Tuning a minibinder against VirK

An arginine stands close to acidic neighbors at one end of a site on VirK, a protein from Legionella israelensis. The rest of the site is mostly β-strand, and a 63-residue minibinder meets it with strands of its own. Every structure and binding effect described here is inferred by computation, and none is observed in an experiment.

Target sequence: MRRLVFSVFATLALSSVQADELTSFPQVANAVAKGKSIHFIFHLNQCTADYTLPRNVVSVKPNAVLLMGNSKITASDRHFTMDEPAYKGVPIYSYAKMNLDAEGHGSLRVDIMHAENYALITSHMFQCPFGKGMKVYS

Starting binder: GQKLKIYEFKLDGNRATLIVIFDPDDPDKEDEYYLKVTDSNGDPDMRPLNKKEYKKVLAKALQ

Predicted structure:
Amino acid sequence: MRRLVFSVFATLALSSVQADELTSFPQVANAVAKGKSIHFIFHLNQCTADYTLPRNVVSVKPNAVLLMGNSKITASDRHFTMDEPAYKGVPIYSYAKMNLDAEGHGSLRVDIMHAENYALITSHMFQCPFGKGMKVYS
Amino acid sequence: GQKLKIYEFKLDGNRATLIVIFDPDDPDKEDEYYLKVTDSNGDPDMRPLNKKEYKKVLAKALQ
Repeated sequence: MRRLVFSVFATLALSSVQADELTSFPQVANAVAKGKSIHFIFHLNQCTADYTLPRNVVSVKPNAVLLMGNSKITASDRHFTMDEPAYKGVPIYSYAKMNLDAEGHGSLRVDIMHAENYALITSHMFQCPFGKGMKVYS
Repeated sequence: GQKLKIYEFKLDGNRATLIVIFDPDDPDKEDEYYLKVTDSNGDPDMRPLNKKEYKKVLAKALQ
């Protein structure tokens, strides 16, 4: 009669991804067309807006990306939080809408909505020049 | 050119994302480090880390 001693190895492999900065619209369009993951890093202090957020950097990996013709990328993401600085403890959805055109005009719209009924609380628009306020990685 | 490195790991039972932005072609440019920890309050914004904080967080990401 043989008793097997269990020898389960629970190995936690380092999970990391490396991406290169895309510095031209054709590079971004090609990455989108190939179905590659797209990461946006917004440096908001390098954007123009009629509003100042209490934070300087926004990171978004959008779950929806569309190449429109050969001239525009649009992307969006929505996430839940109760830690939005101006609305601490209030359940909200933060909706991010990103646009990049072939001339390098980048933009970010952030809509804050009540999570329970989707009522709009506020909306902010940032104009973020590509390669400066808006950086794209894939 | 600049590169972005992303680590996905567990930090004290919560999902965590560590982002490093660096330029291997420009050693004089300072690296940037950001951390996001998703807990029961949802997805907060990323927060910047200094190099000392980054090293501590990276050590946890590698264990």

The binder's first strand pairs with the target's backbone between S15 and E21, while its fourth runs past the target's R55, S59 and H79. Each trial edits the binder and is compared with the reference, the best design so far.

1. Q: What does K36E do, in the third strand, where the lysine makes no lasting contact with the target? A: It is predicted to be deleterious. The glutamate finds no partner either, while the binder's N41 loses its backbone hydrogen bond to target M82 and its D43 leaves target H79. The added negative charge may unsettle this region, though no direct contact explains the result.

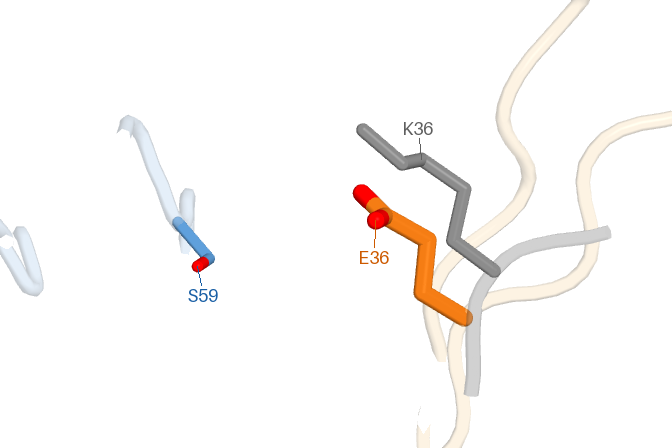
K36E near target S59, with the old side chain in gray, the new one in orange and target residues in blue. Here and below, any dashes link polar atoms that lie close in one sampled model; the text follows the consensus of the predictions, so the two can differ.

2. Q: How does D45S fare, given that this fourth-strand aspartate forms a salt bridge with target R55 but also lies near the acidic E84? A: The calculation disfavors it. Serine keeps no regular contact, and the binder's N41 again parts from target M82. Losing the salt bridge probably costs more here than easing the repulsion repays.

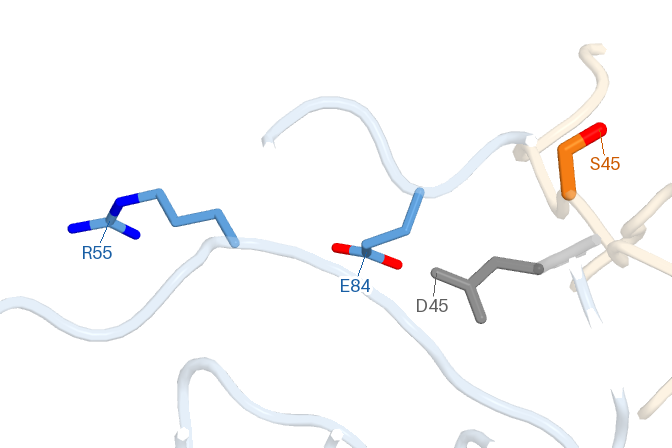
D45S with target R55 and E84.

3. Q: What follows from E8P, where the first strand makes a backbone hydrogen bond to target S15? A: The predicted effect is neutral, so the reference stands. Proline, which has no amide hydrogen to donate, only grazes S15, while the binder's K36 gains hydrogen bonds to target S59. This end of the strand pairing seems dispensable.

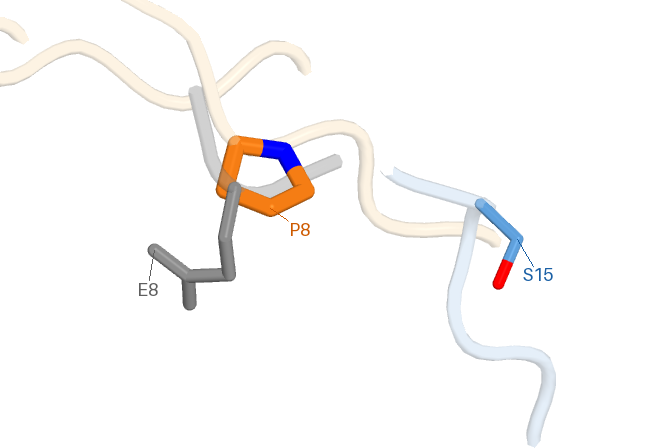
E8P beside target S15.

4. Q: What about D39E+D45S, which lengthens a third-strand acid near target D83 and replaces the partner of target R55? A: The modelled interface is about as good as before, and neither edit is kept. E39 remains near D83, and S45 touches R55 without a salt bridge. Since D45S alone is disfavored, D39E may compensate indirectly, perhaps through a new backbone hydrogen bond between the binder's P44 and target S59.

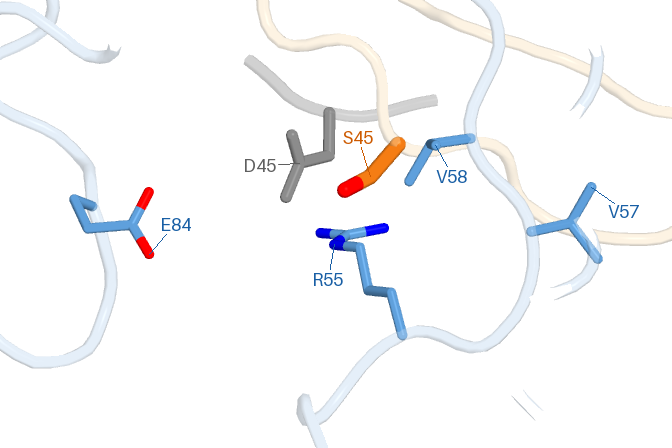
D45S with target R55, V57, V58 and E84.

5. Q: What comes of K5F+I19Q, when K5 in the first strand only brushes target S16, V17 and Q18, and I19 in the second only brushes S59? A: The pair is predicted to be strongly deleterious. The binder can no longer be placed reliably. A polar glutamine may disturb hydrophobic packing, or the phenyl ring may crowd the paired strands, but the two effects cannot be separated.

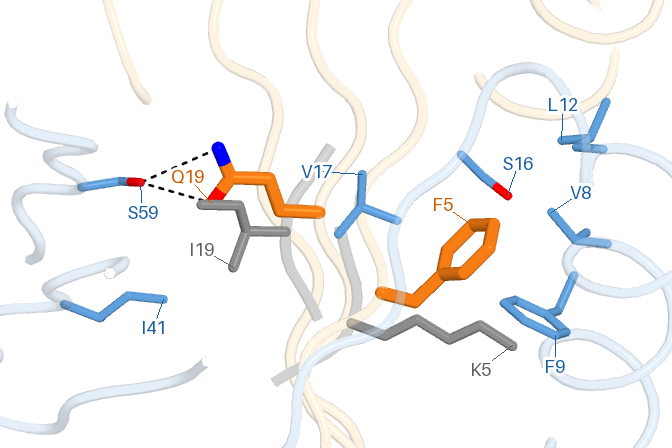
K5F+I19Q with target V8, F9, L12, S16, V17, I41 and S59.

6. Q: How does F22S+D43Y perform, where second-strand F22 skims target Q18, and fourth-strand D43 rests against H79 and shares a backbone hydrogen bond with F80? A: The modelled interface improves, and this becomes the reference. S22 stays clear of the target. Y43 lies against the target's D83, E84 and P85 and hydrogen-bonds to R55 and T81. A neutral ring plausibly suits this acidic loop better than a carboxylate, although neither edit is tested alone.

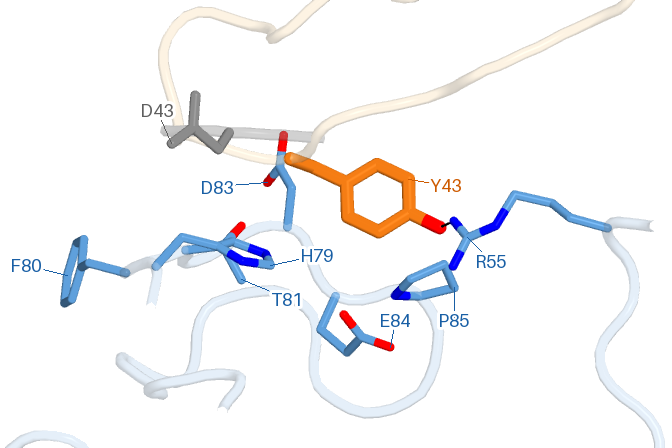
D43Y with target R55, H79, F80, T81, D83, E84 and P85.

7. Q: What happens with K3E, at a first-strand lysine that forms a salt bridge with target D20? A: The edit is disfavored by the calculation. E3 picks up a hydrogen bond to target Q18 but puts a negative charge beside D20. Turning attraction into repulsion is the likely cost.

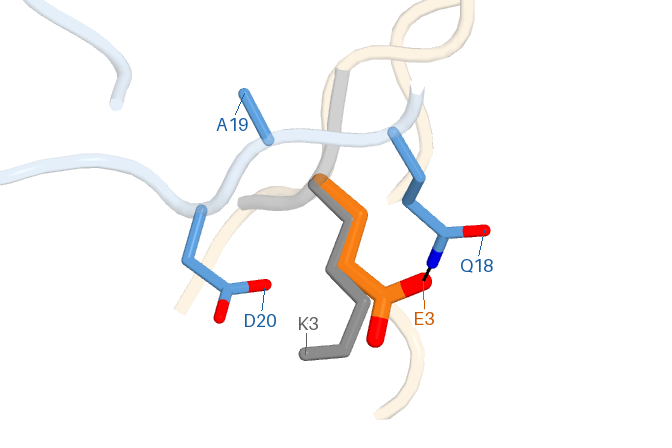
K3E with target Q18, A19 and D20.

8. Q: What is the effect of M46L+A61L, given that fourth-strand M46 lies across target V57, V58 and S59, and A61 in the helix hardly reaches L14? A: The modelled interface deteriorates. L61 settles against L14 and L46 gains a backbone hydrogen bond to V57, but L46 loses V58, and the binder's I21 leaves target I41. Flexible methionine may fit this surface better than branched leucine, though either edit could be responsible.

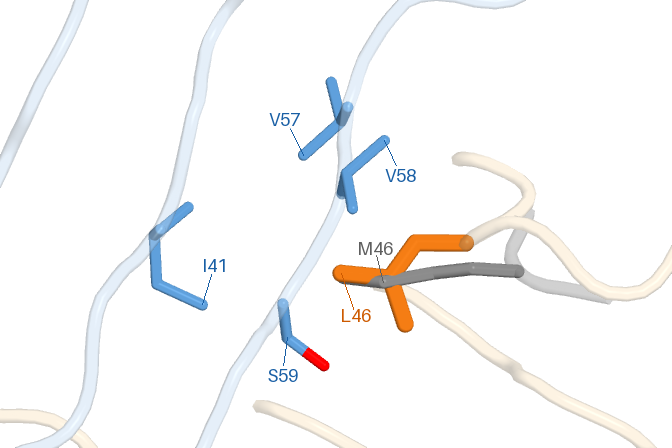
M46L with target I41, V57, V58 and S59.

9. Q: What does I6L+Y7E do to the first strand, where I6 pairs with the backbone of target V17 and touches H39, and Y7 leans on S16? A: The calculation strongly disfavors it. No dependable binding arrangement emerges. Isoleucine and tyrosine both favor β-structure more than their replacements do, so the strand itself may suffer, but the share of each edit is unknown.

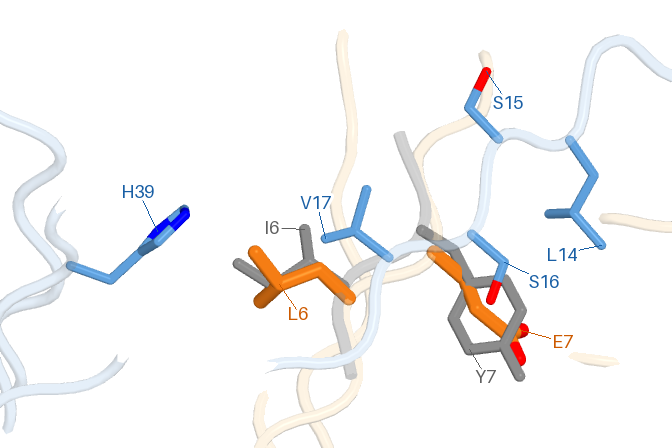
I6L+Y7E with target L14, S15, S16, V17 and H39.

10. Q: How does Y34K fare, at a third-strand tyrosine that sits against target V57? A: This single edit is predicted to be highly deleterious. The binder's position becomes uncertain. A charged, flexible lysine is probably a poor substitute for a ring covering a hydrophobic valine, and the tyrosine may also support the binder's own fold.

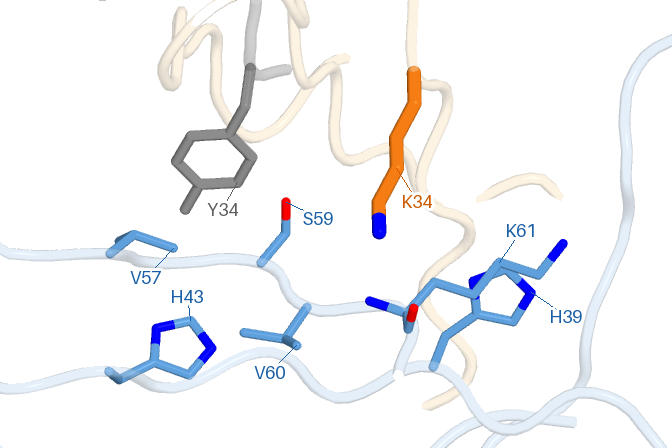
Y34K laid onto the earlier design's pose, with target H39, H43, V57, S59, V60 and K61.

11. Q: What follows from L4P+G42K, where first-strand L4 pairs with the backbone of target A19 and nestles among A19, H39 and Y137, and fourth-strand G42 lightly meets H79, F80 and T81? A: The modelled interface deteriorates sharply. No trustworthy complex is found. Proline could break the strand pairing, and lysine may not fit where glycine sits, so either could be the cause.

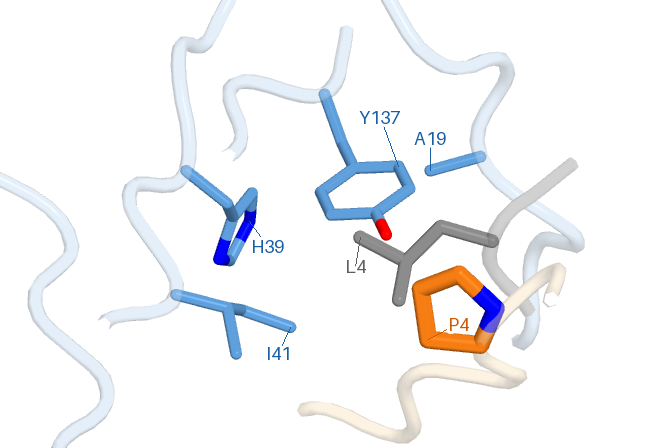
L4P with target A19, H39, I41 and Y137.

12. Q: And L4Y alone, replacing that same leucine among the target's A19, H39 and Y137? A: It is heavily disfavored by the calculation. The model cannot settle on how the binder sits. Tyrosine can still make backbone hydrogen bonds, so its bulk or polar tip is the likelier problem.

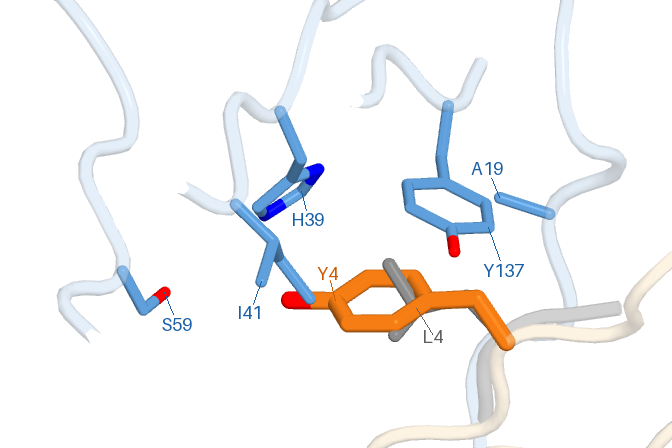
L4Y with target A19, H39, I41, S59 and Y137.

13. Q: What about G1F+L4I, which changes the terminal glycine, in faint contact with target E21, along with the leucine in that pocket? A: The predicted effect is deleterious. F1 reaches target T23. I4 keeps the backbone bond to A19 but touches I41 in place of H39, and the binder's K5 slips off target S16 and Q18. The pocket may be sensitive to branching, although G1F could also be the cause.

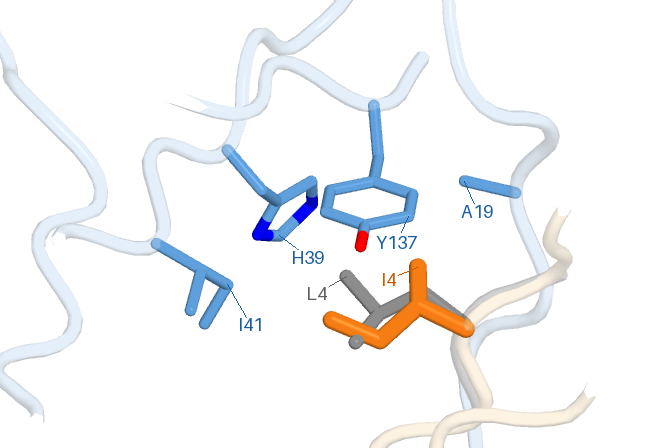
L4I with target A19, H39, I41 and Y137.

14. Q: What does Q2E do in the N-terminal loop, where the glutamine pairs with the backbone of target E21 and hydrogen-bonds to K135 and Y137? A: It is predicted to be beneficial and joins the reference. E2 keeps the bonds to E21 and Y137 and forms a salt bridge with K135. That charge pair, gained with almost no change in shape, apparently outweighs repulsion from E21.

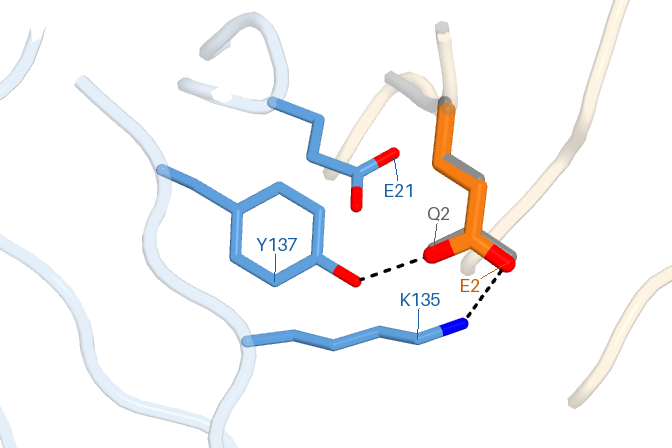
Q2E with target E21, K135 and Y137.

15. Q: How does I19L+P44R perform, when I19 only brushes target S59 and fourth-strand P44 rests on H79? A: The calculation favors the pair, and both edits are carried forward. L19 remains marginal to the interface. R44 keeps the contact with H79, adds a hydrogen bond to it and forms a salt bridge with target D77. These contacts point to the arginine, but no trial isolates it.

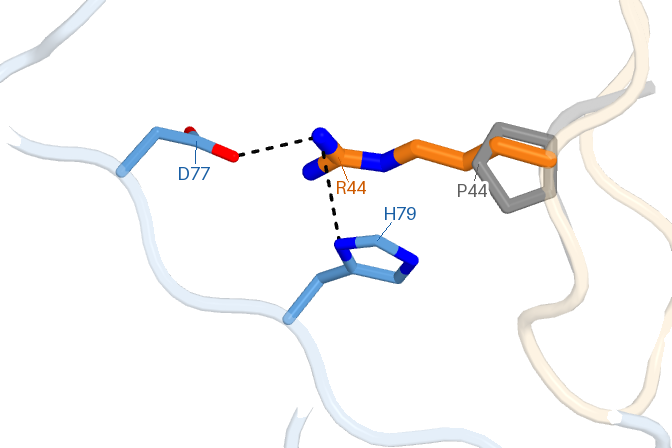
P44R with target D77 and H79.

16. Q: What comes of N41D, at a loop asparagine that hydrogen-bonds to target T81, M82 and D83? A: The edit is predicted to be neutral and is not kept. D41 retains the backbone bonds to T81 and M82 but trades the hydrogen bond to D83 for a like-charge encounter. Closer contact with M82 may offset that.

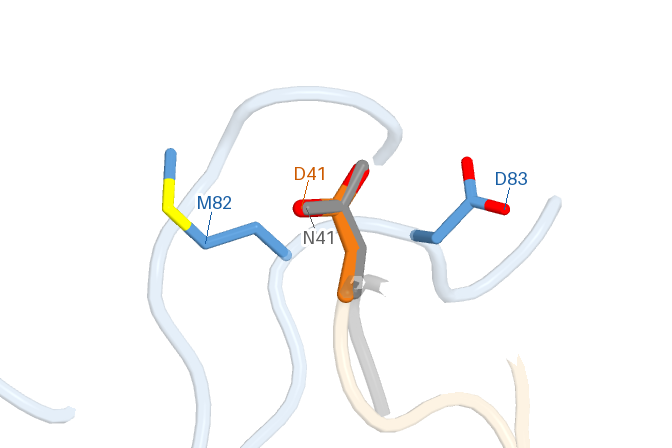
N41D with target M82 and D83.

The best design overall comes from trial 15 and carries Q2E+I19L+F22S+D43Y+P44R. Its interface is modelled with confidence and is predicted to be far better than the starting one.

Final binder: GEKLKIYEFKLDGNRATLLVISDPDDPDKEDEYYLKVTDSNGYRDMRPLNKKEYKKVLAKALQ

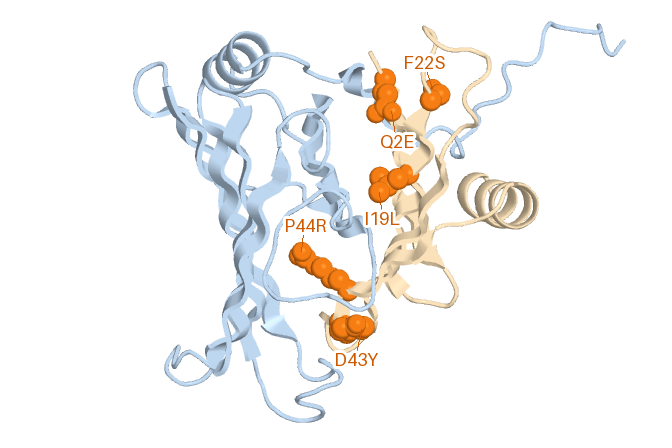
The final complex, with the target in pale blue, the binder in pale orange and side chains that differ from the start as orange spheres.

What does this target want? The predictions favor a binder whose first strand pairs with the target's V17, A19 and E21. They favor an acid at binder position 2 for target K135, a base at 3 for D20, and leucine at 4 among H39, I41 and Y137. The binder's I6 and Y7 are best kept, as are Y34 and M46 over target V57.

In the fourth strand, the favored design puts tyrosine at 43 against the target's D83–P85 loop, arginine at 44 toward D77 and aspartate at 45 toward R55. The evidence for 6, 7, 43, 44 and 46 comes only from paired edits, while positions 8 and 41 tolerate the changes tried. The predictions argue against a bulky ring or, less certainly, proline at 4, lysine at 34, and glutamate at 3 or 36.